Designing a minibinder for a dTTP/UTP pyrophosphatase

A methionine on a short target helix sits at the heart of this site, its flexible, oily side chain surrounded by residues from two binder helices. The target is a dTTP/UTP pyrophosphatase from Bacteroidota, and the binder is an 89-residue helical miniprotein.

Target sequence: MNSNRKLILASNSPRRKELLGQLGLTFEVKVKEVAEDYPEHLQRAQVAEYLANHKAEAYRADLQDEILITADTIVCLDNLVLNKPADEAEACRMLRQLSGKVHEVITGVCLLSQEKKDLFHDITQVHFRSLSEAEISYYVQNYQPYDKAGAYGAQEWMGMVAIDRIEGSYFNVMGLPVHLLYARLEKFTG

Starting binder: SEEEFRELMVEFYELLEKYMKEYGLPPEEYRKIIFGLGDAWGAFVTNKGDRAREKALELLEELIELLKEKMPEYAEEFEEFRERFEAAR

This is the structural model for those sequences.
């Protein structure tokens, strides 16, 4: 990457900070509260891109020479978007819905500067094994996955127990498609 | 076999969580170790057959050397897991 412009990551996610840092990039974290609503007619990747873009636009007036990175990760079972669960009962219900099925993890990413915007997404298909009620209850009670779309984190115990196989990027499942991001950032700055 | 290797990865994860909690590692080191295990898991679930286990094992061996450095009093158990992963390959 041939730019001296400061990178800003608009996320407090420890996973995204670690993933971006693994690319050897220096960046600052700046977070604004942004509404997470999206129009009901949007589906799958449109939702992820909309949310990433909506986040990015909240920073536009503050940008000078920086390049902003926003991301939003959703879990889709067919066209059903599984958001963050509100409580234990909802978390268990979501995991039962995912049990034994293939779902998509979709991360929308926006690169924004004063001059231009690059909005893109990555899709990973995740195959879950059938989960027992004991496994679901253990995970929800011990890991409290209320900050995670679909009620699970791929790096946590549930990921190792449930994921049979992945078609696509595992890093995308963790919340940032780093291979694609790096290529897009190179082009954005070149 | 794939099933044996998967079961070992789950067992190893549970052991690591237990030991890191008992040892009291700083949160940043805790996250690095969990990310390292996640990288191996990602290689395992993204690839197929012998390649999945070989790629995962490469990353697990690197992680195990780091673990022996960071938590040397558990080094024999980490080495036993390395041998078990190799045997399950």
């Amino acid at each position: 990457m041939n730019s001296n412009r400061k990178l800003i990551l608009a996320s407090n996610s420890p996973r995204r900070k670690e993933l971006l840092g693994q690319l050897g990039l220096t960046f600052e974290v700046k977070v604004k509260e942004v509404a997470e609503d999206y129009p009901e007619h949007l589906q799958r990747a449109q939702v992820a891109e909309y949310l990433a873009n909506h986040k990015a636009e909240a920073y536009r007036a503050d940008l000078q020479d920086e390049i902003l990175i926003t991301a939003d990760t959703i879990v889709c079972l067919d066209n059903l978007v599984l958001n963050k669960p509100a409580d234990e009962a909802e978390a268990c219900r979501m995991l039962r819905q995912l049990s034994g099925k293939v779902h998509e993890v979709i991360t929308g990413v926006c690169l924004l500067s004063q001059e231009k915007k690059d909005l893109f997404h990555d899709i990973t298909q995740v195959h879950f094994r059938s989960l027992s009620e004991a496994e679901i209850s253990y995970y929800v009670q011990n890991y409290q996955p209320y900050d995670k779309a679909g009620a699970y984190g791929a790096q946590e115990w549930m990921g190792m127990v449930a994921i049979d196989r992945i078609e696509g990027s595992y890093f995308n499942v963790m919340g940032l498609p780093v291979h694609l991001l790096y290529a897009r950032l190179e082009k954005f700055t070149g | 076999s794939e099933e044996e290797f998967r079961e070992l990865m789950v067992e190893f994860y549970e052991l690591l969580e237990k030991y890191m909690k008992e040892y009291g590692l700083p949160p940043e080191e805790y996250r690095k170790i969990i990310f390292g295990l996640g990288d191996a898991w990602g290689a395992f679930v993204t690839n197929k057959g012998d390649r999945a286990r070989e790629k995962a094992l490469e990353l697990l061996e690197e992680l195990i050397e780091l673990l022996k450095e960071k938590m040397p009093e558990y080094a024999e158990e980490f080495e036993e897991f390395r041998e078990r992963f190799e045997a399950a390959r």

All structures and outcomes here come from computer predictions, with nothing measured in a lab. Each mutant carries one or more swaps in the binder and is compared with the parent, meaning the best design so far.

1. Problem: E14, on binder helix 1, lies against target W157 and hydrogen-bonds to it. Is E14->N affinity-enhancing, affinity-reducing or neutral? Solution: Affinity-reducing, by prediction, so the parent stays. The mutant has no reliable placement on the target. Asparagine is shorter and uncharged, and may be unable to keep the bond to the tryptophan.

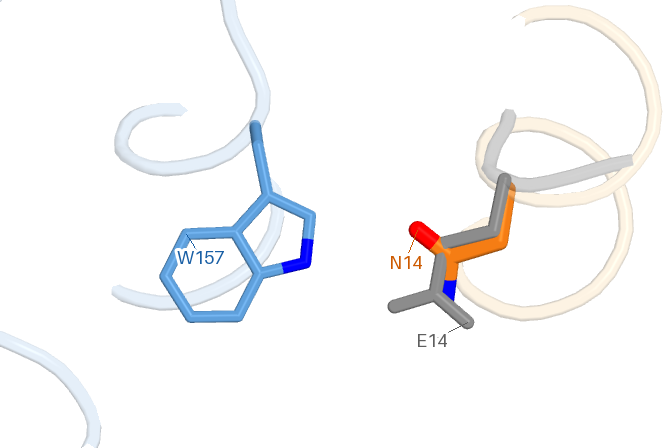
E14->N laid onto the parent's pose near W157, with the old side chain gray, the new one orange and the target blue. In every panel, a dashed line is a polar contact in that particular model; only those that persist from model to model count as bonds in the text.

2. Problem: R31, on binder helix 2, only grazes target P14. Could you tell me whether R31->D improves affinity? Solution: Yes, predicted affinity improves, and this mutant becomes the parent. D31 makes no lasting contact, so contacts alone don't explain the gain. A negative charge may be more comfortable than a positive one near target R15.

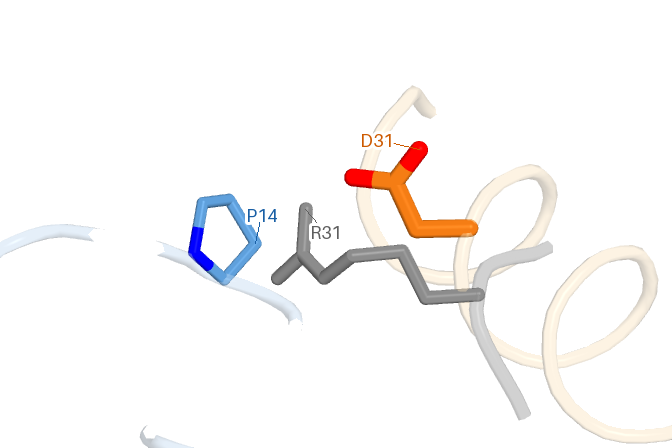
R31->D beside target P14.

3. Problem: R6, on binder helix 1, hydrogen-bonds to the backbone of target I163 and D164 and leans on D164. Does R6->Q bind more poorly, as a colleague suspects? Solution: No, it is predicted to bind far more strongly, and the swap is kept. Q6 bonds to the backbone of target M160, and binder V10 now reaches V161, while binder F35 and W41 lose M174 and Y170 respectively. A shorter, neutral side chain that still donates hydrogen bonds seems to fit this spot better.

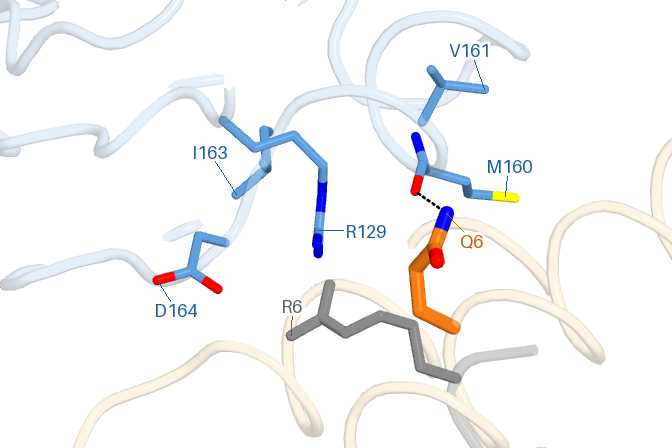
R6->Q with target R129, M160, V161, I163 and D164.

4. Problem: L37, on binder helix 2, rests against target M160. Does L37->F make a weaker binder? Solution: Yes, a far weaker one in the prediction, and leucine stays. No convincing complex forms. Both residues are hydrophobic, so the likely trouble is fitting a larger, rigid ring beside the methionine.

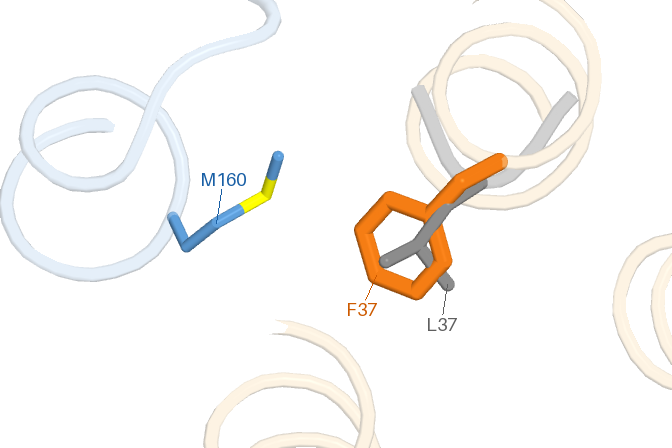
L37->F next to target M160.

5. Problem: R51 and R53, on binder helix 3, have no consistent contact with the target. How would you characterise R51->E/R53->Y? Solution: Improved binding is predicted, and both swaps join the parent. Neither new residue engages the target, though binder V45 picks up target D164 and binder W41 loses its packing against G159. Lower positive charge may help indirectly, but neither swap can be credited alone.

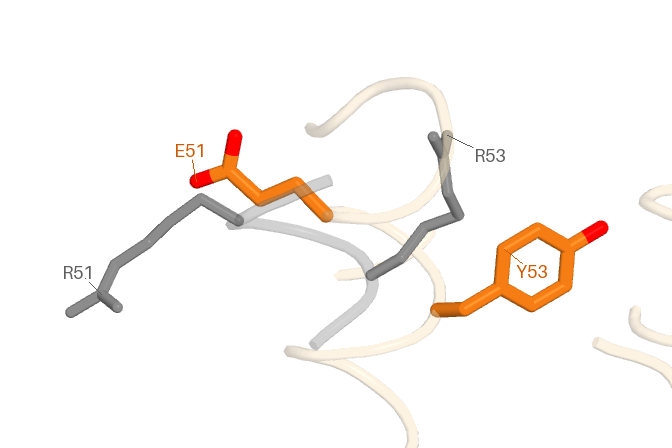
R51->E/R53->Y, with no target residue close enough to draw.

6. Problem: Binder M9, on helix 1, touches target M160, while D39, on helix 2, skims target Q22, Y170, F171 and M174. Does M9->Y/D39->E count as enhancing, reducing or neutral? Solution: Strongly reducing for computed affinity, so neither swap is kept. Y9 still meets M160, and E39 settles against F171. Binder F35 trades target P14 and Q155 for L19 and Q22, binder D31 gains P14, and binder V45 loses R165. Either larger side chain could be nudging helix 2 out of position.

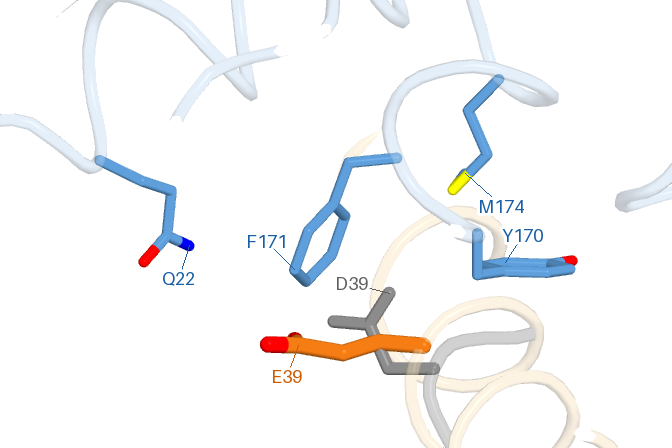
D39->E among target Q22, Y170, F171 and M174.

7. Problem: Binder Q6 bonds to the target's M160 backbone, and W41, on binder helix 2, covers M160 and bonds to the G159 backbone. Would you say Q6->I/W41->E improves affinity? Solution: No, predicted affinity drops sharply, and the parent stands. The binding position becomes uncertain. Isoleucine has no side-chain hydrogen bond to offer, and glutamate replaces a broad ring with a charge; either could be responsible.

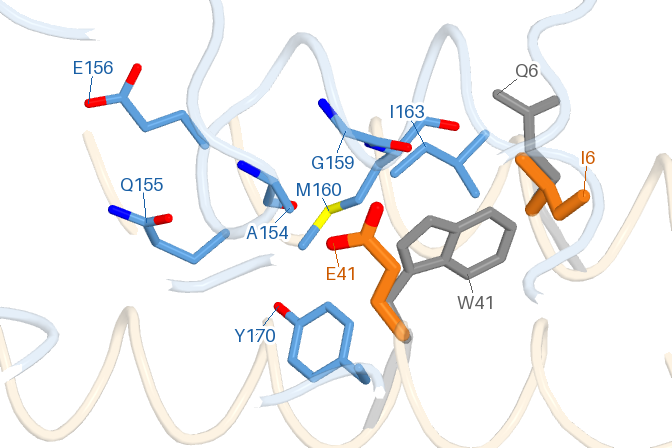
Q6->I/W41->E laid onto the parent's pose, near target E156, G159, M160, I163 and Y170.

8. Problem: On binder helix 2, G42 brushes target Y170, and T46 lightly touches I166, G168 and Y170. Is it true that G42->P/T46->I binds more poorly than the parent? Solution: Yes, far more poorly by prediction, and the pair is dropped. No dependable bound structure emerges. Proline tends to break helices, which makes it a natural suspect, but the isoleucine may contribute too.

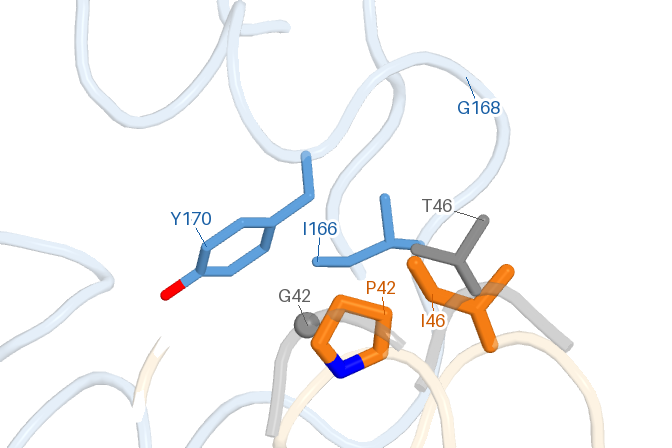
G42->P/T46->I with target I166, G168 and Y170.

9. Problem: Binder W41 engages target G159 and M160. A turn along, binder V45 lies against target I163 through I166 and shares a backbone hydrogen bond with I166. Does W41->I/V45->W weaken binding? Solution: Yes, modelled binding is much weaker, so both originals remain. The mutant cannot be placed with confidence. Isoleucine lacks tryptophan's ring NH, and a tryptophan at 45 may crowd the target strand, though these effects cannot be separated.

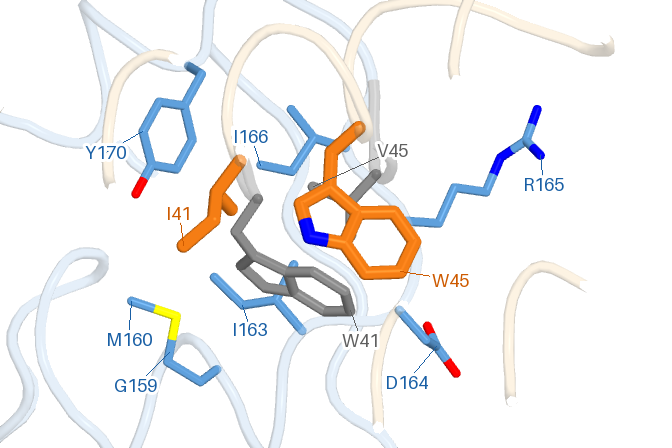
W41->I/V45->W with target G159, M160, I163 through I166, and Y170.

10. Problem: F35, on binder helix 2, nestles among target P14, R15, E18 and Q155. What is the binding outcome of F35->K? Solution: Severely impaired binding is predicted, and F35 stays. The complex has no trustworthy arrangement. Lysine probably cannot match the ring's flat contact with the nonpolar parts of these residues, and it would bring a positive charge near R15.

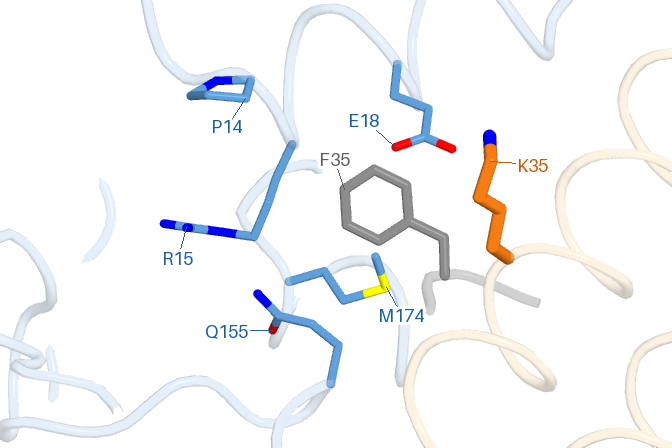
F35->K amid target P14, R15, E18, Q155 and M174.

11. Problem: V10, on binder helix 1, sits against target M160 and V161. Would you class V10->E as enhancing, reducing or neutral? Solution: It greatly reduces expected affinity and is set aside. No clear docking position survives. The likely cost is burying a charge against hydrophobic side chains that cannot replace the water it sheds.

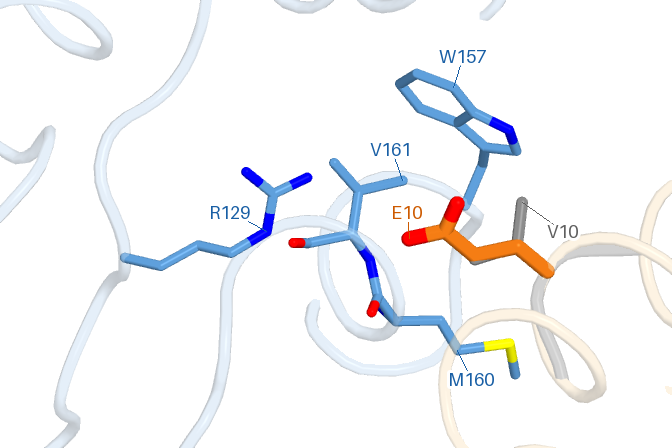
V10->E laid onto the parent's pose, with target R129, W157, M160 and V161.

12. Problem: Binder V10 contacts target M160 and V161, and binder W41 contacts M160 and the G159 backbone. Can you say whether V10->K/W41->F improves affinity? Solution: No, computed affinity falls steeply, leaving the parent in place. The bound geometry is unresolved. Lysine puts a charge on an oily patch, while phenylalanine stays aromatic but cannot bond to G159, so both are plausible causes.

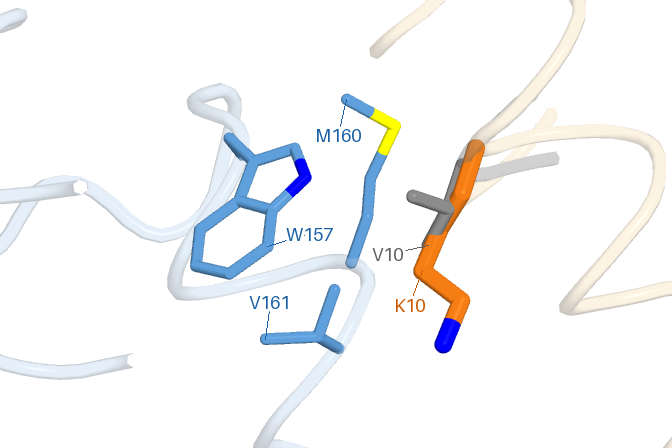
V10->K facing target W157, M160 and V161.

13. Problem: Binder Q6 hydrogen-bonds to the backbone of target M160. A colleague expects Q6->F to bind more poorly; do you agree? Solution: The prediction sides with the colleague by a wide margin, and Q6 is retained. The mutant finds no credible seat on the target. Phenylalanine adds bulk and gives up the hydrogen bond. Together with the arginine result, this suggests that the position suits a neutral, polar side chain.

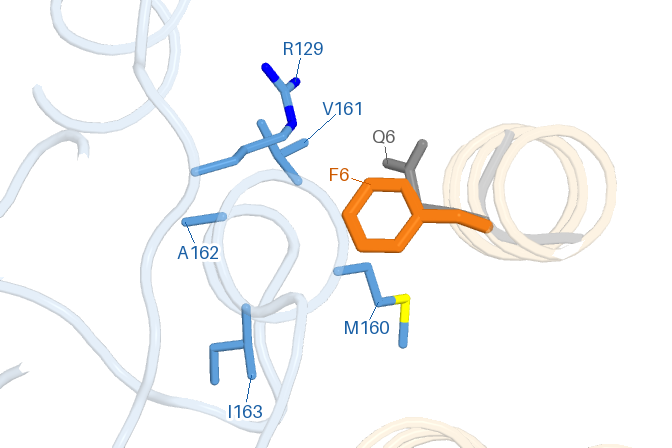
Q6->F laid onto the parent's pose, near target R129 and M160 through I163.

14. Problem: On binder helix 1, Y13 fits among target Y143, E156, W157 and M160, and E14 bonds to W157. Is Y13->Q/E14->W a weaker binder? Solution: Yes, it is predicted to be far weaker and goes no further. Its orientation on the target is in doubt. A new ring at 14 apparently cannot make up for losing both the tyrosine's packing and the glutamate's bond.

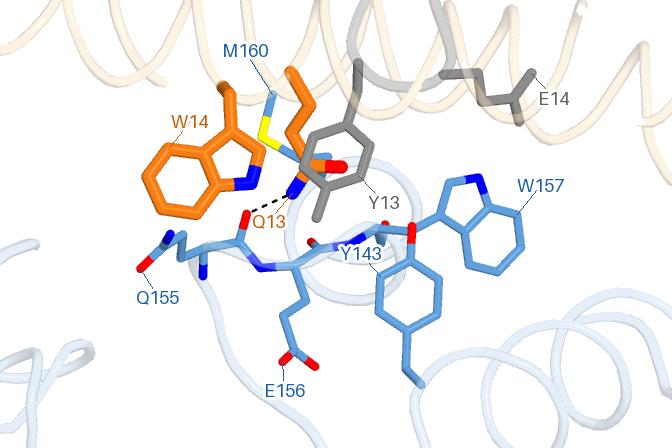
Y13->Q/E14->W with target Y143, Q155, E156, W157 and M160.

15. Problem: Binder Y13 spans target Y143, E156, W157 and M160. How would you describe the effect of Y13->K alone? Solution: Modelled binding is badly impaired, so tyrosine stays. No well-defined complex results. Lysine could in principle pair with E156, but the aromatic surface seems to matter more.

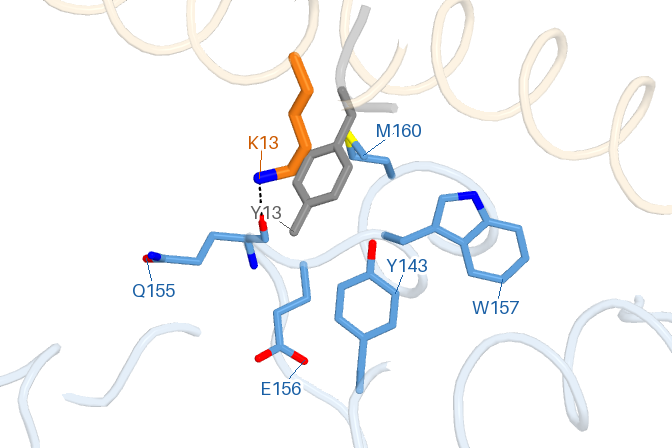
Y13->K among target Y143, Q155, E156, W157 and M160.

16. Problem: E17, on binder helix 1, touches and hydrogen-bonds to target Y143, while binder F35 meets P14, R15, E18 and Q155. Is E17->D/F35->V enhancing, reducing or neutral? Solution: Heavily reducing for predicted affinity, and the parent is unchanged. The mutant's position cannot be pinned down. Each swap keeps the broad chemistry but shortens the side chain, so one or both may fall short of their partners.

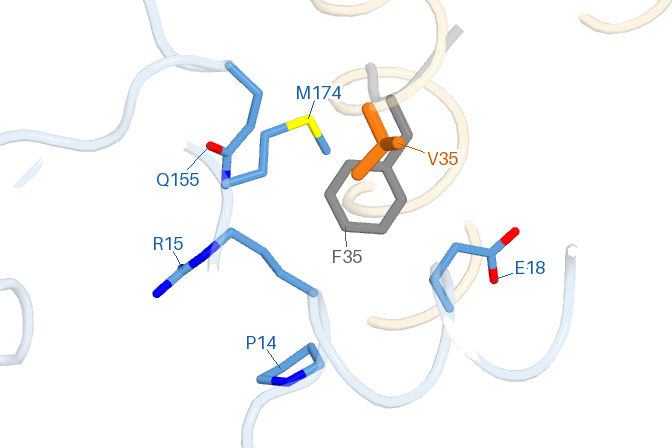
F35->V with target P14, R15, E18, Q155 and M174.

17. Problem: Binder E14 rests on target W157 and hydrogen-bonds to it. Might E14->K improve affinity? Solution: No, expected affinity drops a long way, and E14 remains. A complex is still modelled, but K14 has no stable partner, and binder V10 and V45 lose target V161 and R165 respectively. Lysine cannot accept a hydrogen bond and asparagine is shorter, which suggests that this position needs an acceptor with glutamate's reach.

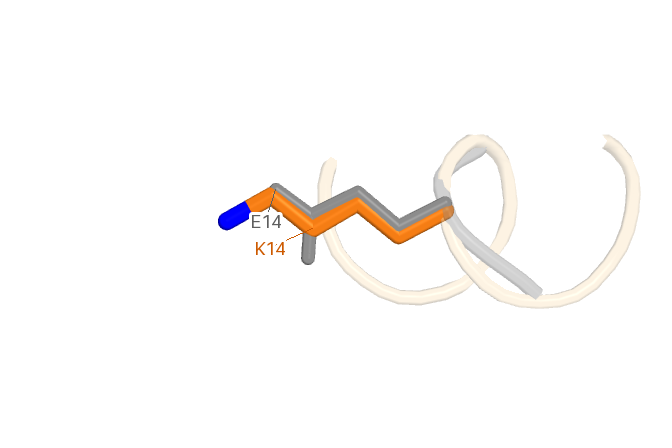
E14->K with the parent laid onto the mutant's pose and no target residue near enough to draw.

18. Problem: Binder T46 makes only glancing contact with target I166, G168 and Y170. Is a colleague correct that T46->M binds more poorly? Solution: Yes, predicted binding is far poorer, and threonine stays. No reliable binding mode appears. The faint contacts don't explain so large a loss, though there may be too little room for a long side chain.

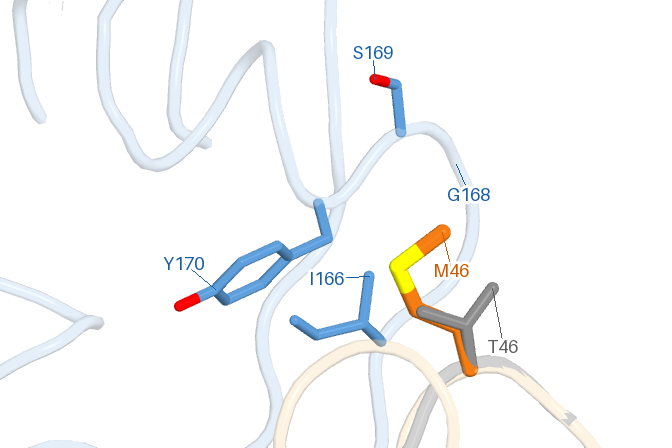
T46->M laid onto the parent's pose, beside target I166, G168, S169 and Y170.

The best design is mutant 5, which carries R6->Q/R31->D/R51->E/R53->Y and is predicted to bind far better than the start.

Final binder: SEEEFQELMVEFYELLEKYMKEYGLPPEEYDKIIFGLGDAWGAFVTNKGDEAYEKALELLEELIELLKEKMPEYAEEFEEFRERFEAAR

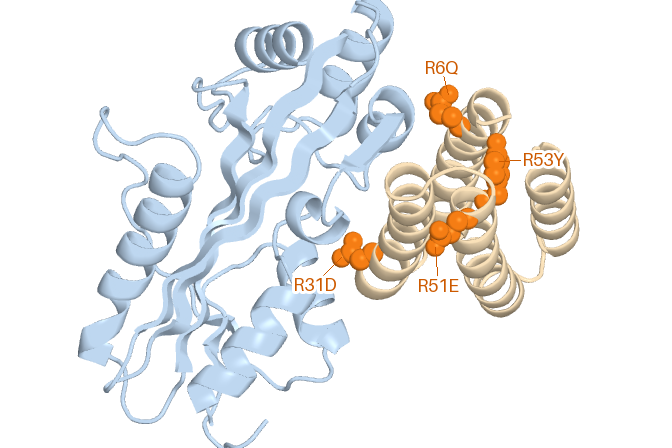
The whole final complex, with the target pale blue, the binder pale orange and the side chains that differ from the start as orange spheres.

So what does this target want? The predictions favor a snug hydrophobic cover for target M160, built from binder M9, V10, Y13, L37 and W41. Binder F35 adds a ring beside target P14 and R15, I34 meets target Q155, and V45 lies along the target strand, bonding backbone to backbone with I166.

Around that core, they favor polar groups with suitable reach: binder Q6 to the target's M160 backbone, W41 to the G159 backbone, and glutamates at 14 and 17 to target W157 and Y143. The backbone of binder G38 also bonds to target Y170. Away from the main contacts, they prefer aspartate at binder position 31, and the E51 and Y53 pair, over the original arginines.

Single swaps in the binder argue against glutamate at 10, lysine at 13 or 35, asparagine or lysine at 14, phenylalanine at 6 or 37, and methionine at 46. Every mutant that replaces W41, G42 or V45 also fares far worse, though always with a second swap present. Overall, the predictions favor keeping charge out of the core, preserving its aromatic rings and hydrogen bonds, and adding no bulk where the fit is already close.